# Nanobody variants against a BolA family regulator

The target is a BolA family transcriptional regulator from Alphaproteobacteria.

Target sequence: MSAMAAAIETKLREAFAPQSLIVRDVSANHAGHAGARPGGQTHFEVEIACAAFNGLNRLAMHRAVMGQLDDEFAGTLHALNIKAKGVTED

Starting nanobody, numbered sequentially along its chain: QVQLVESGGGSVQAGGSLRLSCAASGYTSLIIAMAWFRQAPGKGDERVAVIITRSGKTNYADSVKGRFTISQDNAKNTVYLQMNSLKPEDTALYYCASAPLEGNNVEYDNWGQGTQVTVSS

Computed backbone of the complex, before any changes:
């Protein structure tokens, strides 16, 4: 697990205790784009499902996730795709 | 549709100061972060400063820490770069960039034309 992936995972697990969390480094898919760097760790996808998101709309869920990752986005994280949902099976 | 317009570049003697501005217009999305990049002759692009617009959190490249300060005016969607104690190695084309939330993505998608900063010894 890359250092950036580990940082994202740690912060989101501590903040939300998610029922599921997947953090993927997708930097290779964006090679040659502005902001891309050799060695990757600049482009990530996050899939997260947690009860804390129940009742939130998409913007609110994105704001909650982004609020935990200010340090990372101020660092080398250049792009983040967030697929967030509540745990709505009840 | 989003446009970023830089201003404030120019020539200055070493030790001098300049203030760059980047005005953003045409938004249909929330801006998450704004940053200043520079490209010096013989070097790749370097992000010199970033600000997270909601929290005001900032970060700087080691090469400019203590000399450059990024700030924002949220009401105007404008960011500034105060550059003090300028050195000849700060000579570069300076670009601003914005990272909006679009769909599920936050990514630096919008770039200005750049403004030239030249520091003579």
């Amino acid at each position: 697990m890359s250092a950036m992936a580990a940082a994202i995972e740690t912060k989101l697990r501590e903040a939300f205790a998610p029922q599921s969390l997947i953090v993927r480094d997708v930097s290779a898919n964006h090679a040659g784009h502005a902001g891309a760097r050799p060695g990757g760790q600049t482009h990530f996808e996050v899939e997260i499902a947690c009860a804390a998101f129940n009742g939130l709309n998409r913007l609110a869920m994105h704001r909650a996730v982004m609020g935990q990752l200010d340090d990372e986005f101020a660092g080398t994280l250049h792009a983040l795709n967030i697929k967030a949902k509540g745990v709505t099976e009840d | 549709q989003v446009q970023l317009v830089e201003s404030g570049g120019g020539s200055v003697q070493a030790g001098g100061s300049l203030r760059l501005s980047c005005a953003a217009s045409g938004y249909t999305s929330l801006i998450i972060a704004m940053a200043w990049f520079r490209q010096a002759p013989g070097k790749g692009d370097e992000r010199v400063a970033v600000i997270i617009t909601r929290s005001g959190k900032t970060n700087y490249a080691d090469s400019v820490k203590g000399r450059f300060t990024i700030s924002q005016d949220n009401a105007k969607n404008t960011v500034y770069l105060q550059m003090n104690s300028l050195k000849p190695e700060d000579t570069a084309l300076y670009y601003c960039a914005s990272a909006p939330l679009e769909g599920n993505n936050v990514e630096y998608d919008n770039w200005g034309q750049g403004t030239q900063v030249t520091v003579s010894s």

Every structure and binding effect here is a computed prediction, not a laboratory measurement.

## S55A + Y108N

Q: What happens when the nanobody's Ser55 in CDR2 becomes alanine and Tyr108 in CDR3 becomes asparagine?

A: Predicted affinity falls, and the starting design remains the current lead. There, Ser55 hydrogen-bonds to target Asp70, while Tyr108 rests against target Phe73 and His78. The variant cannot be placed reliably on the target. Losing either the serine hydroxyl or the aromatic ring could be responsible.

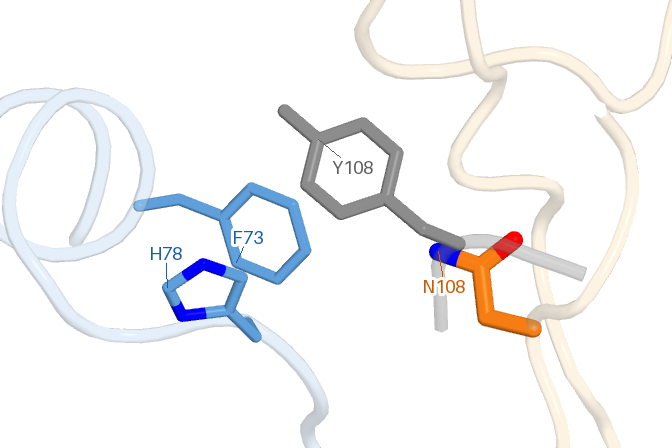
Y108N overlaid on the earlier design's pose near target Phe73 and His78, with the old side chain gray, the new one orange and target residues blue. Throughout, dashed lines are the polar contacts of just the one model drawn; the description keeps to bonds found in a majority of the models.

## I32V + E102D

Q: Suppose Ile32 in CDR1 and Glu102 in CDR3 each lose one carbon. Does it matter?

A: The pair is expected to help, and this variant becomes the current lead. Ile32 only grazes target Met66, whereas Val32 grazes Phe73 too. Neither acid at 102 holds a lasting contact. Elsewhere, binder Asn104 settles against target His62, and binder Val106 against target Met66. A closer CDR3 fit may explain the gain, though neither change can be credited alone.

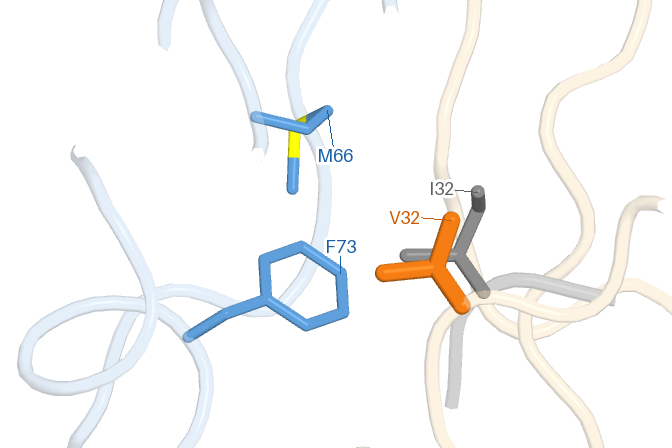
I32V beside target Met66 and Phe73.

## I52L + N59W

Q: Within CDR2, how does swapping Ile52 for leucine and Asn59 for tryptophan turn out?

A: It is predicted to be about neutral, so the current lead stays. Leu52 touches target Asp70 but no longer Phe73 or Ala74. Trp59 trades a hydrogen bond to the target's Ala74 backbone for contact across Ala74 and Gly75. Binder Arg47 and Tyr108 gain hydrogen bonds to the target backbone, while Ser55 loses its bond to Asp70. The gains and losses may cancel.

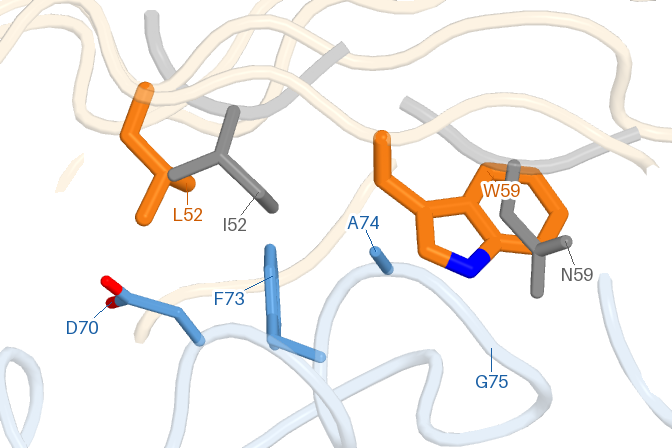
I52L + N59W with target Asp70, Phe73, Ala74 and Gly75.

## V50E + N105P

Q: What about glutamate for Val50 in CDR2, together with proline for Asn105 in CDR3?

A: This is predicted to weaken binding greatly, and the pair is dropped. In the current lead, Val50 lies against target Ala74 and Asn105 hydrogen-bonds to target Asn81. No dependable arrangement emerges for the variant. Glutamate may bury a charge beside a methyl group, while proline removes the amide side chain and could distort the loop.

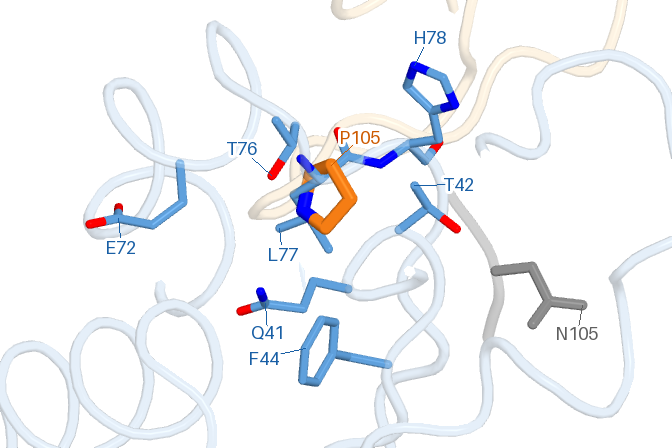
N105P overlaid on the earlier design's pose, with target Gln41, Thr42, Phe44, Glu72, Thr76, Leu77 and His78.

## L101D + Y108D

Q: What if two CDR3 residues, Leu101 and Tyr108, both become aspartate?

A: Predicted affinity falls sharply, and neither change is kept. Leu101 ordinarily leans on target His62, and Tyr108 on target His78. Where the aspartates would sit is uncertain, but short, charged side chains are plausibly poor substitutes for the broad surfaces that cover these histidines.

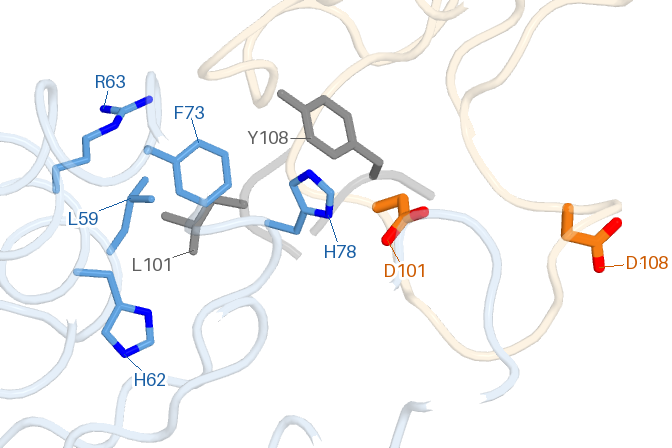
L101D + Y108D overlaid on the earlier design's pose, with target Leu59, His62, Arg63, Phe73 and His78.

## N105D

Q: And aspartate in place of CDR3's Asn105, with nothing else altered?

A: Predicted affinity hardly moves, and the current lead keeps asparagine. Both side chains hydrogen-bond to target Asn81. They have nearly the same shape, and the target's amide can donate to an oxygen on either, which probably explains the tolerance.

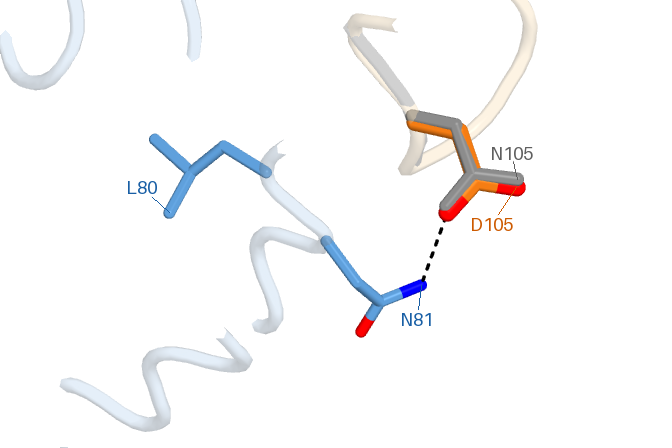
N105D next to target Leu80 and Asn81.

## L101G + Y108W

Q: How does CDR3 respond when Leu101 shrinks to glycine and Tyr108 grows to tryptophan?

A: The combination is predicted to be strongly deleterious and is set aside. The original residues meet target His62 and His78, respectively, but the variant's placement is too uncertain to assign contacts. Glycine removes a packing surface and loosens the backbone, and tryptophan may be too bulky. Either could account for the loss.

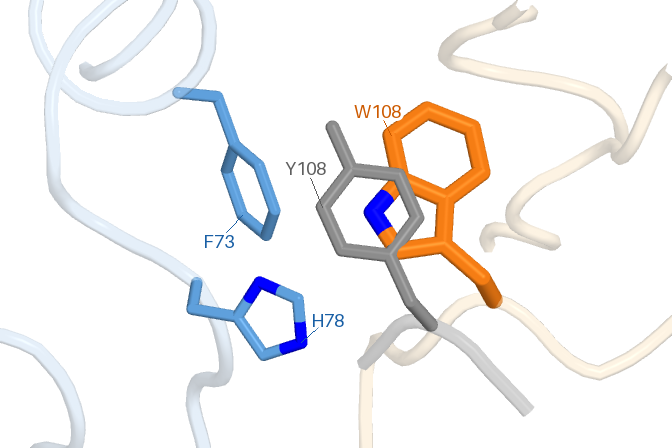
Y108W with target Phe73 and His78.

## S29D + A99M

Q: Now Ser29 in CDR1 becomes aspartate and Ala99 in CDR3 becomes methionine. Which way does the prediction go?

A: Predicted affinity rises, and both changes enter the current lead. Ser29 brushes target Arg63, whereas Asp29 has no persistent partner. Met99 meets target Phe73 as alanine does, but offers more nonpolar surface, which may suit the ring.

The surroundings shift too. Binder Val32 and Leu101 gain packing against target Met66 and Leu59, respectively, and framework Arg47 bonds to the target's Phe73 backbone. Binder Ala33 leaves Phe73, and Asn104 loses its packing with target His62 and its backbone bond to Ile82. The benefit cannot be traced to one change.

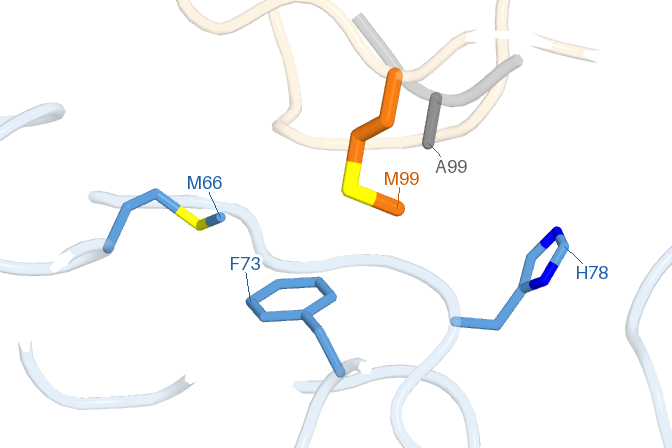
A99M among target Met66, Phe73 and His78.

## I52V + E107S

Q: What follows from two smaller side chains, valine for Ile52 in CDR2 and serine for Glu107 in CDR3?

A: Together they are predicted to strengthen binding, and both are carried forward. Ile52 contacts target Asp70 and Phe73, while Val52 sits on the nonpolar pair Phe73 and Ala74. Ser107 preserves glutamate's contact with target Ala79 without the charge.

Binder Val32 now presses on Phe73, Met99 reaches target His78, and Asn104 hydrogen-bonds to target His62, although Arg47 and Leu101 give up some contacts. A snugger fit around Phe73 is one plausible explanation.

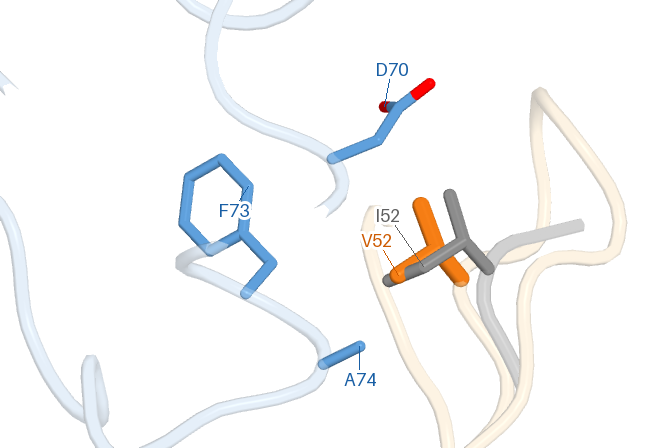
I52V beside target Asp70, Phe73 and Ala74.

## S55R + M99F

Q: What should we expect from arginine at CDR2's Ser55 and phenylalanine at CDR3's Met99?

A: The pair is expected to hurt considerably, so the current lead stands. Ser55 normally bonds to target Asp70, and Met99 lies against target Phe73 and His78. The variant yields no trustworthy complex. Although arginine can pair with acids and phenylalanine with rings, either may be too large or awkwardly shaped here.

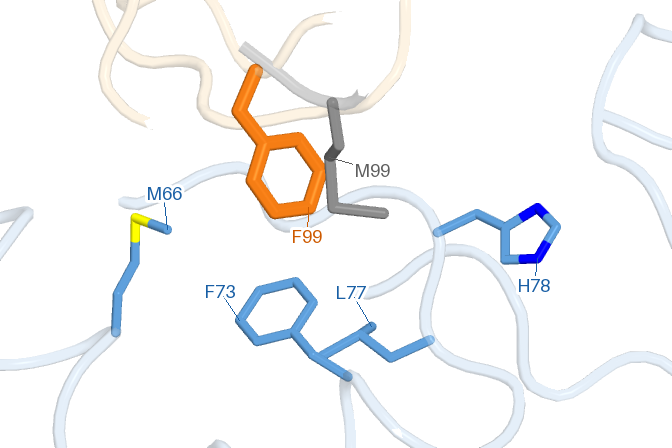
M99F with target Met66, Phe73, Leu77 and His78.

## S55Y

Q: Tyrosine, like serine, carries a hydroxyl. What does it do at position 55 in CDR2?

A: Predicted affinity drops steeply, and serine stays. The hydrogen bond to target Asp70 gives way to a glancing touch. Because this change comes alone, the loss belongs to position 55. The ring probably carries the hydroxyl too far out to meet the carboxylate.

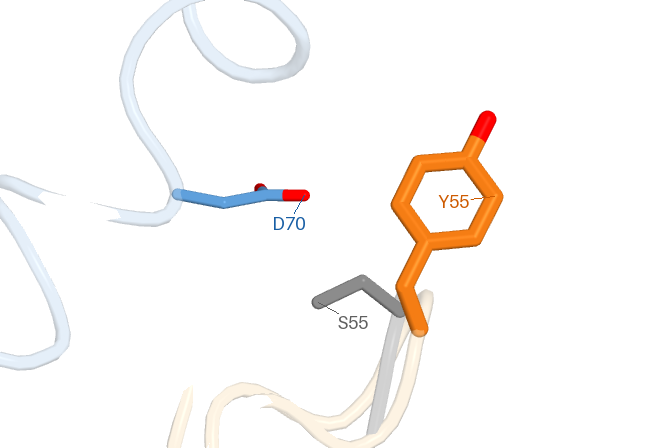
S55Y near target Asp70.

## R54S + M99E

Q: Suppose Arg54 in CDR2 becomes serine while Met99 in CDR3 becomes glutamate. What then?

A: Binding is predicted to weaken severely, and the variant is discarded. In the current lead, Arg54 forms a salt bridge with target Asp70, and both touches and hydrogen-bonds to the backbone of target Gly67. Met99 covers target Phe73 and His78. The new contacts cannot be modelled with confidence. A carboxylate against Phe73 seems costly, but this pair does not separate that from losing arginine.

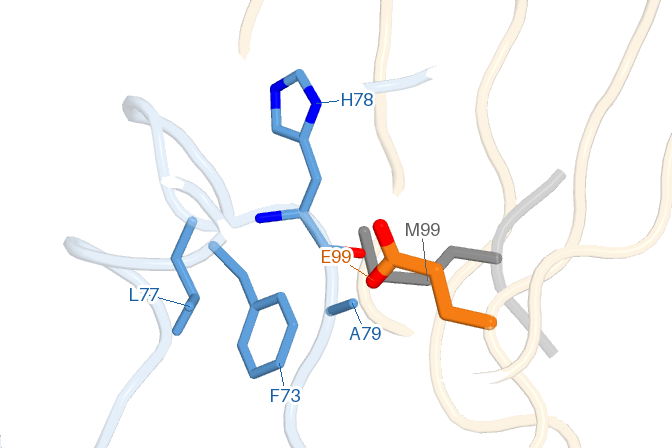
M99E with target Phe73, Leu77, His78 and Ala79.

## K57Y + T58W

Q: How do neighboring aromatics fare in CDR2, tyrosine for Lys57 and tryptophan for Thr58?

A: They are predicted to be highly deleterious and are not adopted. Lys57 lies along target Asp70, Asp71 and Ala74, forming a salt bridge with Asp71. Tyr57 still touches both acids but cannot complement their charge. Position 58 has no stable target contact before or after, and binder Leu30 gains one with target Leu59. The missing salt bridge is a likely cause, though tryptophan could also disturb the loop.

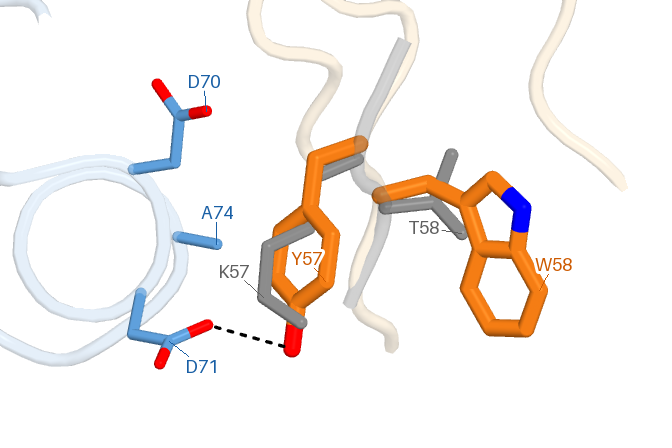
K57Y + T58W with target Asp70, Asp71 and Ala74.

## R54T + G103S

Q: What results from threonine at CDR2's Arg54 plus serine at CDR3's Gly103?

A: Predicted affinity falls a long way, leaving the current lead in place. Thr54 merely skims target Asp70, without arginine's salt bridge or its bond to Gly67. Ser103, like glycine, lightly touches target Arg58 and His62. Next door, binder Asn104 loses its hydrogen bond to target His62 and its packing on Ile82, while Leu101 picks up target Leu59 and Arg63. The cost could arise in either loop.

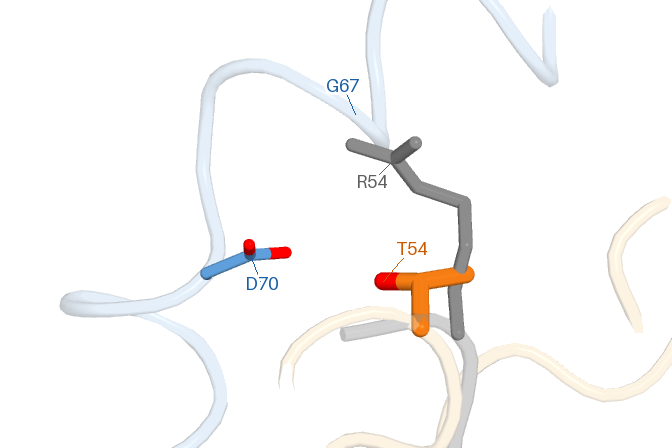
R54T with target Gly67 and Asp70.

## L30G + R54S

Q: What if Leu30 in CDR1 becomes glycine and Arg54 in CDR2 becomes serine?

A: This is expected to hurt badly, and neither change is retained. Leu30 rests on target Arg63, a contact glycine loses. Ser54 exchanges arginine's bonds to target Gly67 and Asp70 for a faint touch on Asp70. Binder Leu101 moves from target His62 to Leu59 and Arg63, and although Gly103 gains a backbone bond to His62, Asn104 again loses its His62 bond and Ile82 packing. The disturbance appears to spread into CDR3.

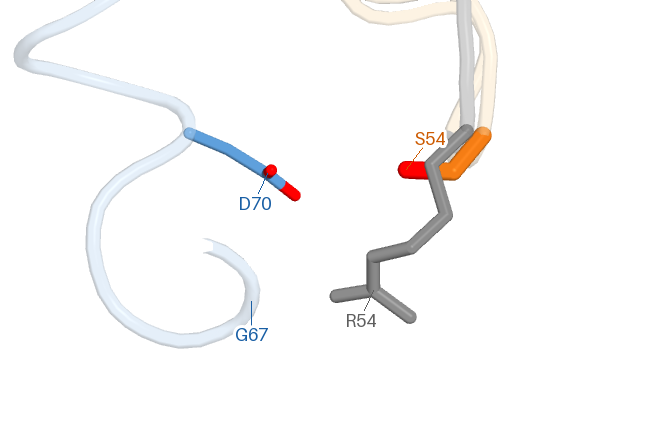
R54S with target Gly67 and Asp70.

## R54T

Q: What does threonine at position 54 in CDR2 do by itself?

A: It is predicted to be roughly neutral, and the current lead keeps arginine. Thr54 makes no consistent target contact, so the bonds to Gly67 and Asp70 vanish at little apparent cost. Perhaps water compensates for them. This suggests that the loss with R54T + G103S comes from Ser103 or from the combination.

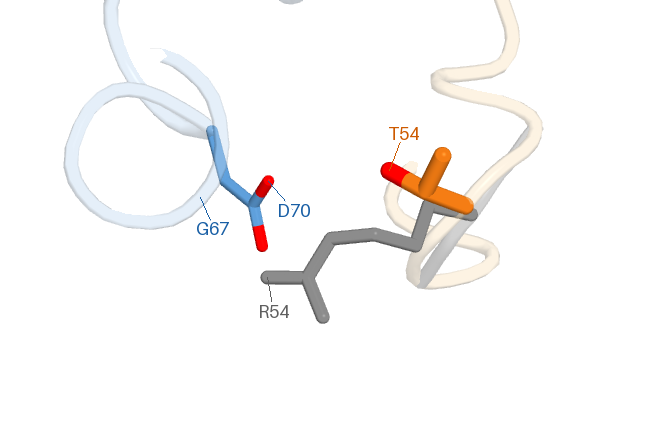
R54T shown alongside target Gly67 and Asp70.

## N104Y

Q: How does the nanobody take to tyrosine in place of Asn104 in CDR3?

A: The change is predicted to weaken binding drastically, so asparagine remains. Asn104 hydrogen-bonds to target His62, nestles against Ile82 and pairs with that residue backbone to backbone. With tyrosine, no reliable binding geometry is found. The ring probably cannot fit where the small amide links the target's helix and strand.

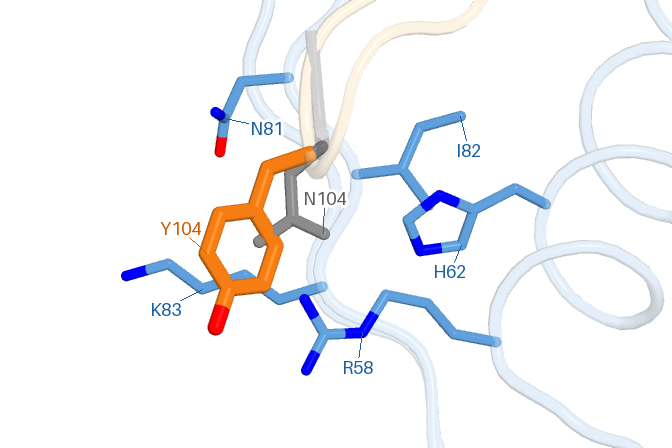
N104Y with target Arg58, His62, Asn81, Ile82 and Lys83.

## R54S + D109S

Q: What happens when serine replaces both Arg54 in CDR2 and Asp109 in CDR3?

A: Predicted affinity is essentially unchanged, and so is the current lead. Ser54 loses the bonds to target Gly67 and Asp70 and only brushes the latter. Neither residue at 109 engages the target steadily. Unless D109S compensates, Arg54 again looks dispensable. That points to M99E and L30G, alone or combined with R54S, as the sources of their variants' losses.

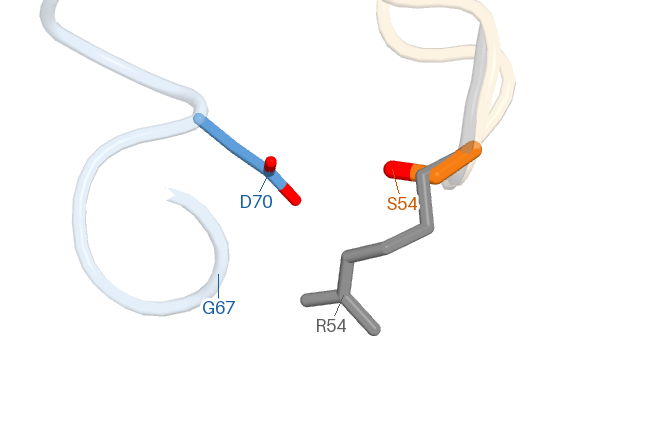
R54S shown alongside target Gly67 and Asp70.

## P100D

Q: What comes of exchanging Pro100 in CDR3 for aspartate?

A: The change is predicted to be beneficial and joins the current lead. Neither residue holds a regular contact with the target, though the backbone of binder Asp29 gains a hydrogen bond to target Arg63. Contacts at position 100 do not explain the result; altered loop flexibility or charge might.

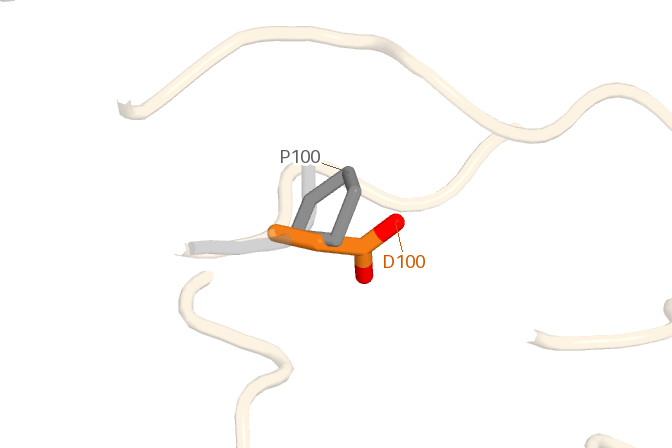
P100D, with no target residue near enough to be drawn.

## S29D + I32V + I52V + A99M + P100D + E102D + E107S

The best design overall carries these seven changes. Its predicted binding is far better than the starting nanobody's, and its interface is modelled with moderate confidence.

Final sequence: QVQLVESGGGSVQAGGSLRLSCAASGYTDLIVAMAWFRQAPGKGDERVAVIVTRSGKTNYADSVKGRFTISQDNAKNTVYLQMNSLKPEDTALYYCASMDLDGNNVSYDNWGQGTQVTVSS

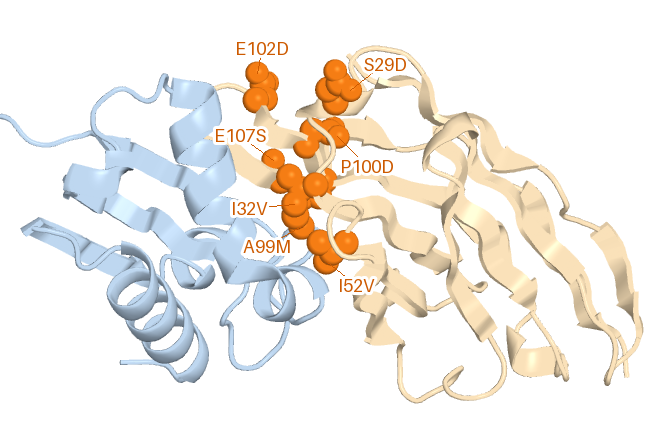
The whole final complex, with the target pale blue, the binder pale orange and side chains that differ from the start as orange spheres.

## What this target wants from a binder

The predictions favor nonpolar side chains of modest bulk around target Met66, Phe73 and Ala74, supplied by binder Val32, Val50, Val52, Met99 and Val106. Beside them, binder Leu101 and Tyr108 cover target His62 and His78. Variants with acids at 50, 99, 101 or 108 fare poorly, although each carries two changes.

At target Asp70 and Asp71, the predictions favor a small hydrogen-bond donor at binder position 55 and probably a positive charge at 57, while Arg54 appears replaceable. Along the target strand from Leu80 to Ile82, they favor backbone pairing through binder Asn104 and Val106, with a compact amide at 104 and either asparagine or aspartate at 105. Aspartates are accommodated at 29, 100 and 102, where the side chains have no fixed target partner.

The clearest changes to avoid are tyrosine at 55 or 104, each predicted to weaken binding greatly on its own. Less directly, the predictions also favor keeping Leu30 and Gly103, which may help hold CDR3 against target His62 and Ile82.